# Reshaping a minibinder against a C40 family peptidase

An arginine on a loop, followed by a glycine with no side chain to cover its backbone, marked the binding site on this C40 family peptidase from Pseudomonadota. The starting design was a minibinder of 63 residues in three helices.

Target sequence: MPAETITPERIVAEARNWLGVPWRHQGRSRQGVDCVGLIVAVARDLGLDPVDWTAYRRHAADREIVTRFRVQLHEIPLAEAQPGDVLLFREQAYPCHAAILSARRGVPHIIHAHASRRRVVEEPYAADWPARATHAFQMTGIRHPIISPQTVSPGS

Starting binder: QEEEEEEEFALLLEYLRERRRESRSSGSKPLRRWFRFAVKQFEAEGDTDGLARFLAAWALIFR

Modelled complex:
Amino acid sequence: MPAETITPERIVAEARNWLGVPWRHQGRSRQGVDCVGLIVAVARDLGLDPVDWTAYRRHAADREIVTRFRVQLHEIPLAEAQPGDVLLFREQAYPCHAAILSARRGVPHIIHAHASRRRVVEEPYAADWPARATHAFQMTGIRHPIISPQTVSPGS
Amino acid sequence: QEEEEEEEFALLLEYLRERRRESRSSGSKPLRRWFRFAVKQFEAEGDTDGLARFLAAWALIFR
Repeated sequence: MPAETITPERIVAEARNWLGVPWRHQGRSRQGVDCVGLIVAVARDLGLDPVDWTAYRRHAADREIVTRFRVQLHEIPLAEAQPGDVLLFREQAYPCHAAILSARRGVPHIIHAHASRRRVVEEPYAADWPARATHAFQMTGIRHPIISPQTVSPGS
Repeated sequence: QEEEEEEEFALLLEYLRERRRESRSSGSKPLRRWFRFAVKQFEAEGDTDGLARFLAAWALIFR
């Protein structure tokens, strides 16, 4: 079990191991992932043991992406996002897409499962993407507001 | 190729200008973390030419 600090570089490297994996609604395997599925899969590869409540159900979960990320990950100001952090994006008024911020040759990129491209891709964090970004979360040093059963503090 | 590298350099400069604008209100910590990440990436890849171009772009925008 890796007890070492998970660095931004390691997060990005693990995410890159998923490039080309097919897009699949609610997918969580090398056979396919969706935008949230990629985040969960990378977290698992890093040994972070994401809580299974992150497995959203089709008829309830899609509208609650922000709530689900807030319960499990540490939210940071959008302007403070760094490579390895998770970004959420809107298409309309509601955030509905997630990606991992990366960098290639000093240029910011995002790694995400892209439904219309049918696979996990890494593309420049440019064009309309920055204007659509709404929230950011840290993966490094993950904290869960709802602490695991061993560490739960009900009055916190 | 050279054209791909020039396009990357132009994107880098545009990004750094945006970060410079934001750092006036957000402080320099996000910039320093970005800088460290980028340098480590170039070093891990053994890309000394890319690192030199990155440092030059940085110096042009920030010093």

The binder's helix 1 lay along target residues R105, G106, V107 and P108. Helix 2 set W34 and F37 against the target's P83 and A103, while F54 of helix 3 met the target's G106.

Every structure and binding outcome here was computed, not measured. Each step made one or more replacements in the parent sequence, meaning the best design up to that point.

## Step 1: Position 37

With F to N at position 37 installed, the design was predicted to be a far inferior binder. F37 had rested against the target's P8, E9, V12, P83 and A103, whereas the asparagine variant could not be placed reliably on the target. A small polar amide was probably a poor substitute for a ring covering this largely nonpolar patch.

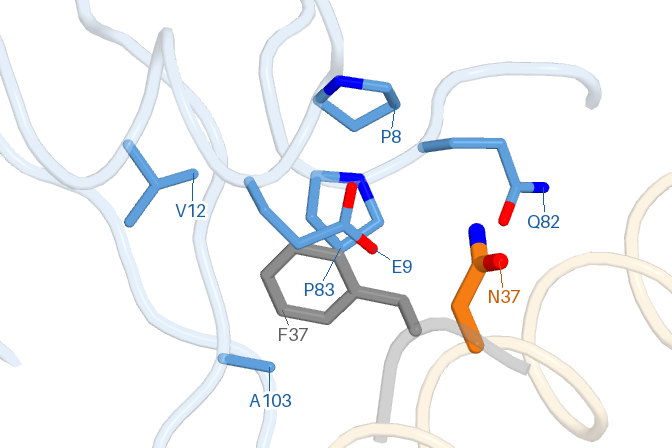
F to N at position 37, with the old side chain in gray, the new one in orange, and target residues including P8, V12, P83 and A103 in blue. Each close-up shows one of several predicted models, with close polar atoms joined by dashes; the text follows the consensus of the predictions, so the two can differ.

## Step 2: Positions 15 and 42

Y to L at position 15 plus F to L at position 42, versus the parent sequence: a large predicted advantage to the parent. Y15 had leaned on the target's P108 and F42 on its R105, and with leucines there, no dependable complex emerged. Flat rings suit both proline and arginine, but the paired change could not show which loss mattered.

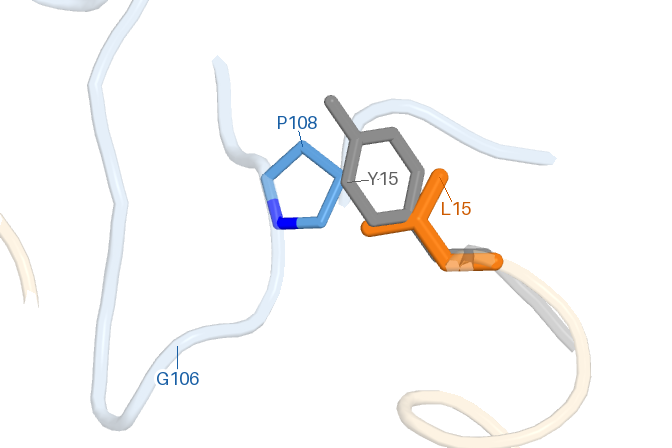
Y to L at position 15, with the variant overlaid on the earlier design's pose, beside target G106 and P108.

## Step 3: Position 34

When W to Y at position 34 went into the binder, predicted affinity rose. In helix 2, W34 had contacted the target's P83, A103, G106 and P108, with a backbone hydrogen bond to its Q82. Tyrosine stayed against P83 and A103 and formed a hydrogen bond to the backbone of G106. That bond may have outweighed the smaller ring and the loss of binder Q41's hydrogen bond to the target's R105 backbone. Y34 was carried forward.

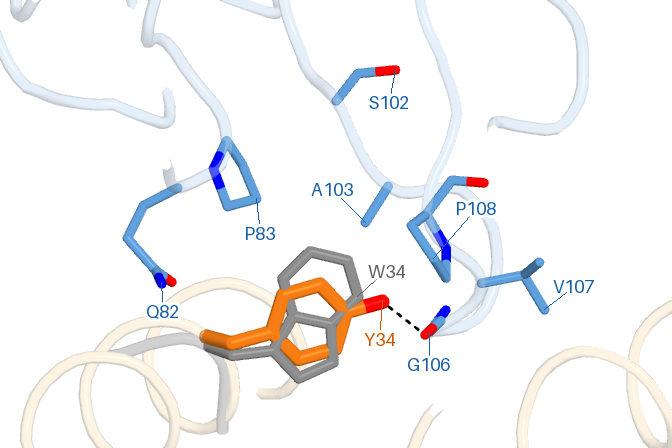
W to Y at position 34, among target Q82, P83, A103, G106 and P108.

## Step 4: Position 8

Once assessed, E to R at position 8 underperformed the parent sequence in predicted binding. E8, in helix 1, had only grazed the target's R105 and V107 in the parent. Arginine brought a positive charge close to R105, and binder L11 lost contact with V107. Repulsion between like charges was the likely cost.

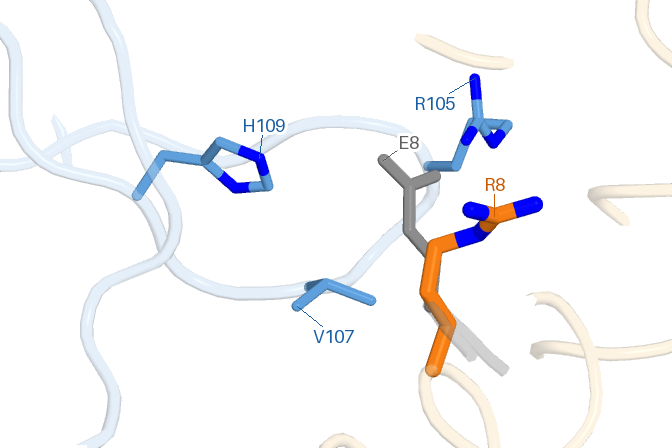
E to R at position 8, near target R105, V107 and H109.

## Step 5: Position 8

With E to L at position 8 installed, the design was modelled as a superior binder. Leucine settled against the target's V107, which glutamate had merely brushed, suggesting that a nonpolar side chain suited this spot. Binder E5 and L12 gained contact with target R105 and G106 respectively, although Y34 drew away from target P83 and A103, and F42 from target G106. L8 joined the parent sequence.

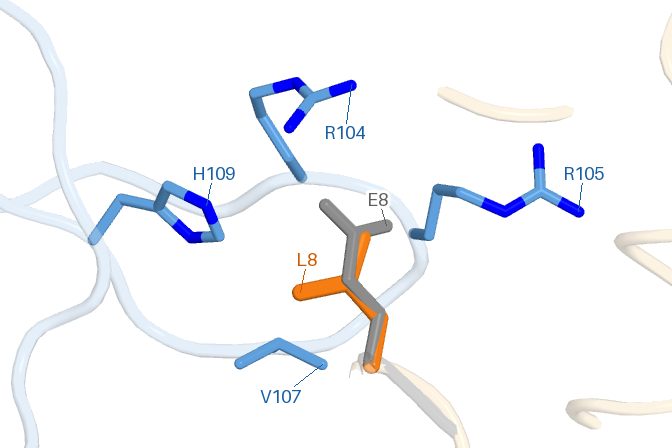
E to L at position 8, near target R104, R105, V107 and H109.

## Step 6: Position 8

L to I at position 8 versus the parent sequence: the predicted advantage went to the parent. Isoleucine met the target's R105 instead of its V107. It matches leucine in size but branches closer to the backbone, so shape apparently mattered as well as hydrophobicity. L8 stayed.

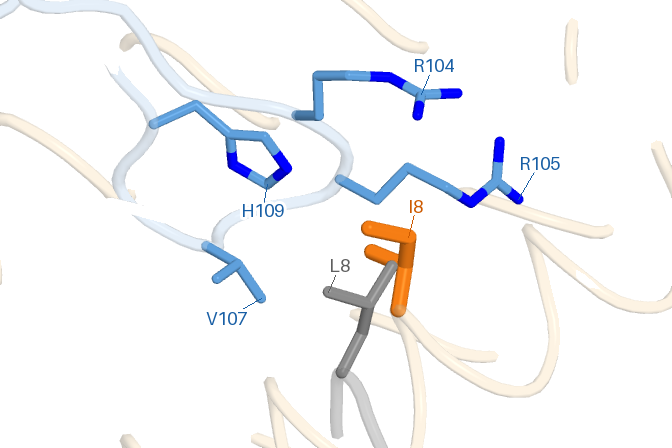
L to I at position 8, beside target R105 and V107.

## Step 7: Positions 18 and 37

When E to R at position 18 and F to Y at position 37 went in together, computed affinity rose. E18 in helix 1 had lacked a consistent partner, while arginine reached the target's P130. Y37 preserved the ring's contacts with target P8, E9, P83 and A103, though not V12.

Elsewhere, binder Y34 returned to target P83 and A103, and binder K40's contact with target E9 became a salt bridge. Binder L11 and L12 let go of target V107 and G106. Both replacements were kept, and neither could be credited alone.

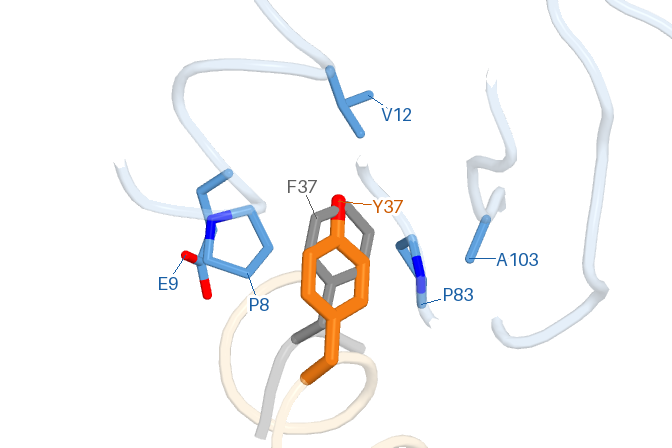
F to Y at position 37, among target P8, E9, V12, P83 and A103.

## Step 8: Position 30

On assessment, P to E at position 30 fell short of the parent sequence in predicted binding. Like the proline in helix 2, glutamate touched the target's E80 and made a backbone hydrogen bond to its Q82. It also put a negative charge beside E80, which probably cost more than binder L12 recovered by meeting target G106.

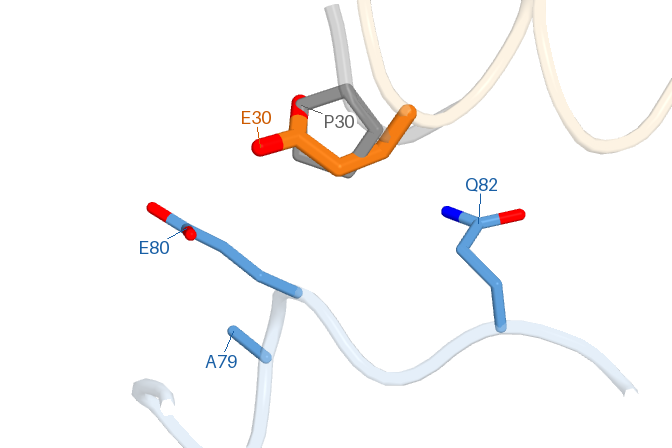
P to E at position 30, near target A79, E80 and Q82.

## Step 9: Position 50

With G to A at position 50 installed, the design was predicted to be an equivalent binder. Either residue, in helix 3, only skimmed the target's R105. Binder E45 gained a salt bridge to R105 and binder L12 a contact with target G106, yet these brought no evident benefit, and the parent sequence stood.

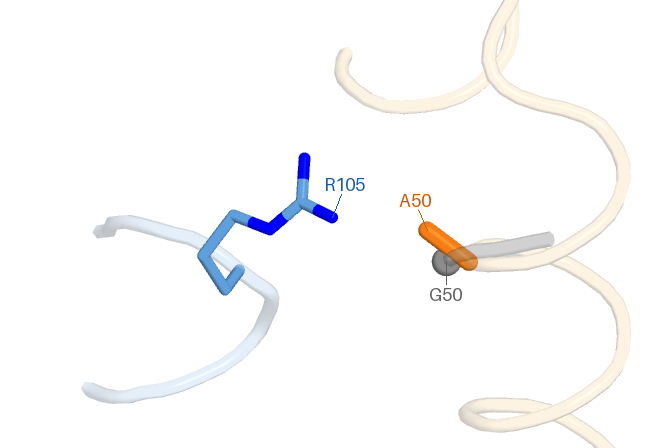
G to A at position 50, near target R105.

## Step 10: Position 26

S to T at position 26 versus the parent sequence: a predicted tie. Serine, in helix 1, had made no lasting contact, whereas threonine reached the target's A79. The surface added by a methyl group was perhaps too small to matter, and S26 remained.

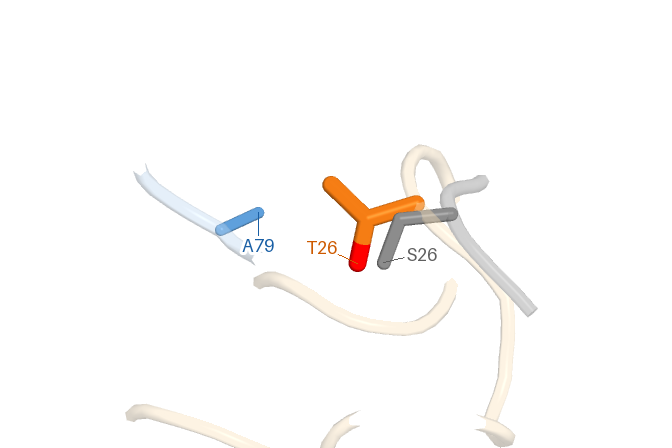
S to T at position 26, beside target A79.

## Step 11: Position 10

When A to R at position 10 went into the binder, modelled affinity held. Neither residue engaged the target steadily from this part of helix 1, which plausibly explained the tolerance. Binder L11 gained contact with target A126, while binder R53 came near the like charge of target R105. The replacement was not kept.

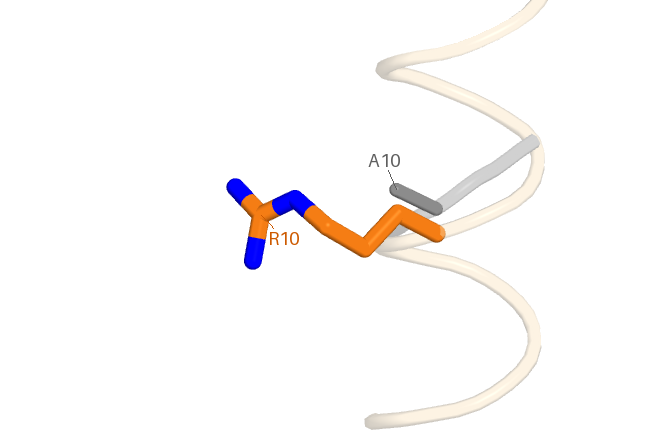
A to R at position 10, with no target residue near enough to draw.

## Step 12: Position 38

Once assessed, A to E at position 38 was predicted to underperform the parent sequence by a wide margin. The alanine in helix 2 had sat just within reach of the target's G106, and the glutamate variant had no trustworthy bound arrangement. A light contact can still mark a tight space, and this one probably could not house a longer, charged side chain.

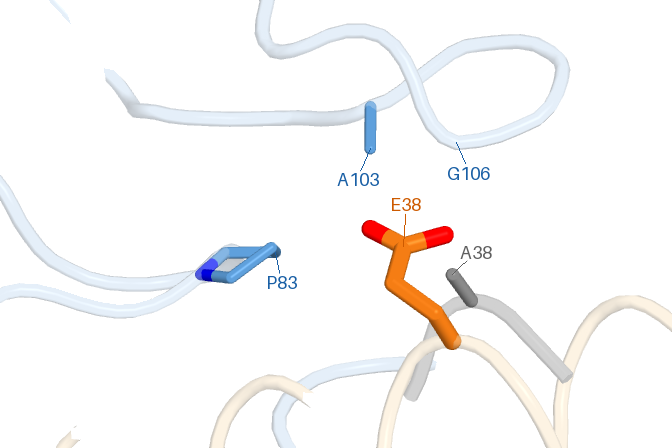
A to E at position 38, near target P83, A103 and G106.

## Step 13: Positions 26 and 49

With S to T at position 26 and D to Q at position 49 installed, the design was computed to bind about as well as the parent sequence. T26 again met the target's A79, while position 49 in helix 3 had no regular partner before or after. Neither replacement was carried forward.

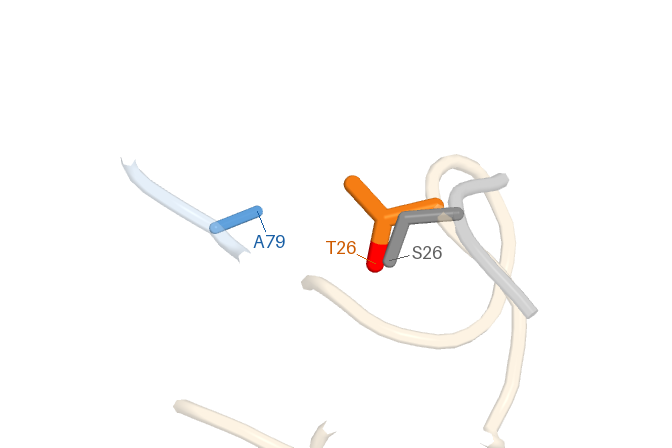
S to T at position 26, next to target A79.

## Step 14: Position 37

Y to L at position 37 versus the parent sequence: a large predicted advantage to the parent. Leucine touched the target's Q82 in place of its P8, E9, P83 and A103. Binder P30 lost its hold on target E80 and Q82, and binder L8 left target V107, although L11 and L12 moved in there. Together with the asparagine result, this suggested that the patch needed a broad aromatic ring, and that hydrophobicity alone was insufficient.

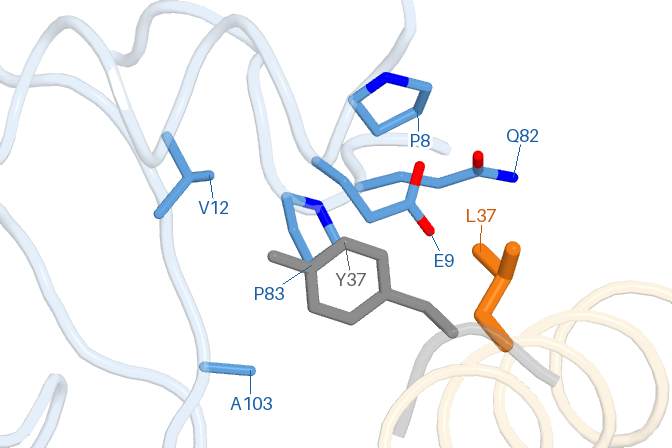
Y to L at position 37, among target P8, E9, Q82, P83 and A103.

## Step 15: Positions 20 and 50

When R to K at position 20 and G to A at position 50 went in, expected affinity held. Position 20 in helix 1 stayed positive and without a stable target contact. A50 again skimmed the target's R105, with the same gains at binder E45 and L12 as in step 9. The parent sequence was unchanged.

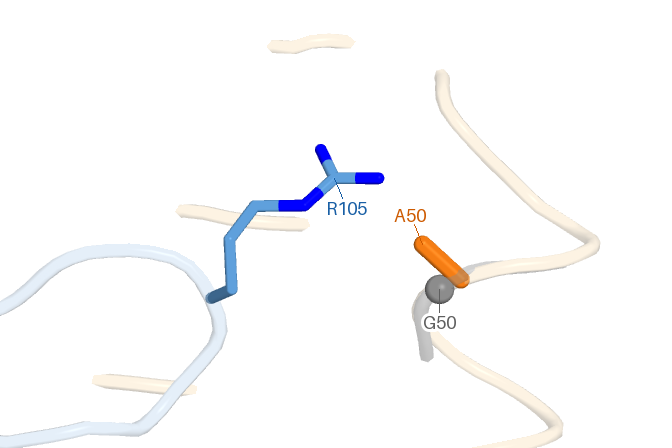
G to A at position 50, beside target R105.

## Step 16: Position 49

Assessed alone, D to Q at position 49 performed like the parent sequence in the prediction. Neither side chain held on to the target, so the negative charge here seemed dispensable, in line with step 13. D49 stayed.

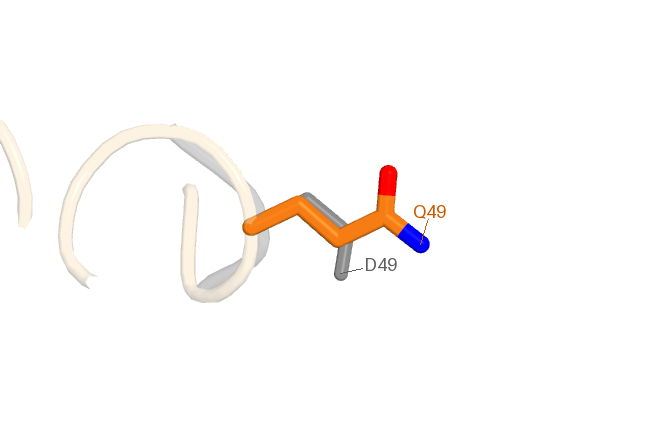
D to Q at position 49, with no target residue close enough to show.

## Step 17: Position 42

With F to Y at position 42 installed, the design was predicted to be a far inferior binder. F42, in helix 2, had lain against the target's R105 and G106. Tyrosine kept R105 and hydrogen-bonded to its backbone but lost G106, while binder L11 and L12 gained contacts on the same stretch of target. The hydroxyl may have displaced a snug ring, but the contacts did not explain so large a drop.

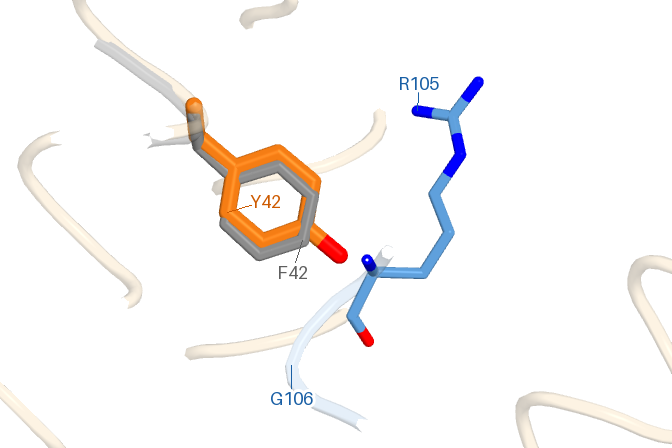
F to Y at position 42, beside target R105 and G106.

## Step 18: Position 15

Y to A at position 15 versus the parent sequence: a computed tie, so Y15 stayed. Alanine still touched the target's P108. Binder R18 and R19 gained hydrogen bonds to the backbone of target Y125 and A81, and binder E22 reached target A79, perhaps offsetting contacts lost by binder L8 and Y34. This tolerance hinted that position 42 caused the drop in step 2, though neither leucine was tested alone.

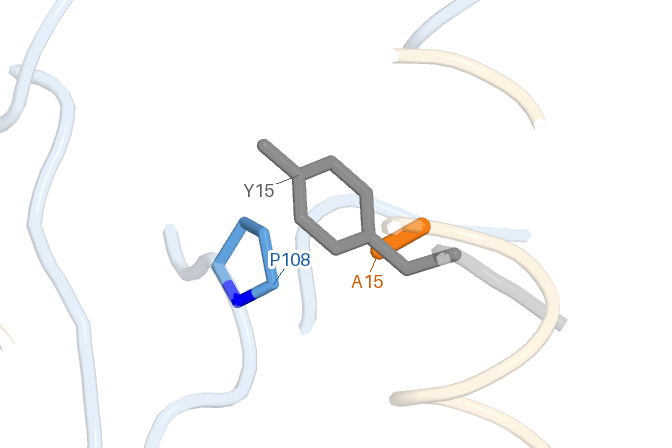
Y to A at position 15, beside target P108.

## The resulting design

The best design overall came from step 7 and was predicted to bind far better than the start, with a confidently modelled interface. It carried E to L at position 8, E to R at position 18, W to Y at position 34 and F to Y at position 37.

Final binder: QEEEEEELFALLLEYLRRRRRESRSSGSKPLRRYFRYAVKQFEAEGDTDGLARFLAAWALIFR

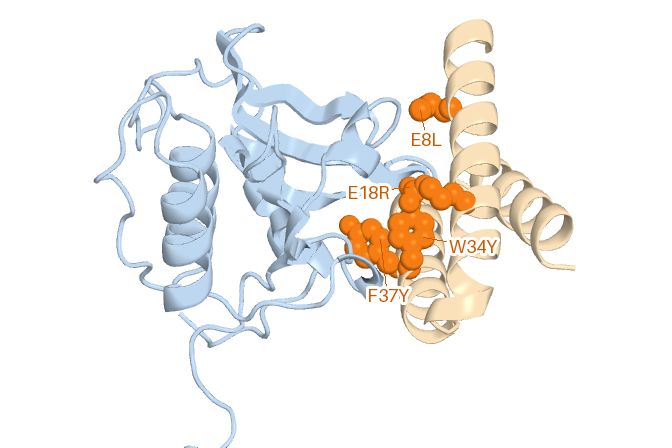
The whole final complex, with the target in pale blue, the binder in pale orange and the side chains that differ from the start as orange spheres.

## What this target wanted from a binder

The predictions favored an interface built on the aromatic residues of helix 2: a ring at position 37 over the target's P8, P83 and A103, tyrosine at 34 bonding to its G106 backbone, and phenylalanine at 42 against its R105 and G106. On helix 1, they favored leucine at 8 against target V107. Around this core, binder E5 and D47 paired with target R105, K40 paired with target E9, and R18 met target P130, although none of these was tested separately.

The predictions disfavored asparagine or leucine at 37, tyrosine at 42, isoleucine at 8 and glutamate in place of the small A38. They also disfavored arginine at 8 and glutamate at 30, each of which faced a like charge on the target. Replacements at 10, 20, 26, 49 and 50, and alanine at 15, made little predicted difference, even when they added contacts.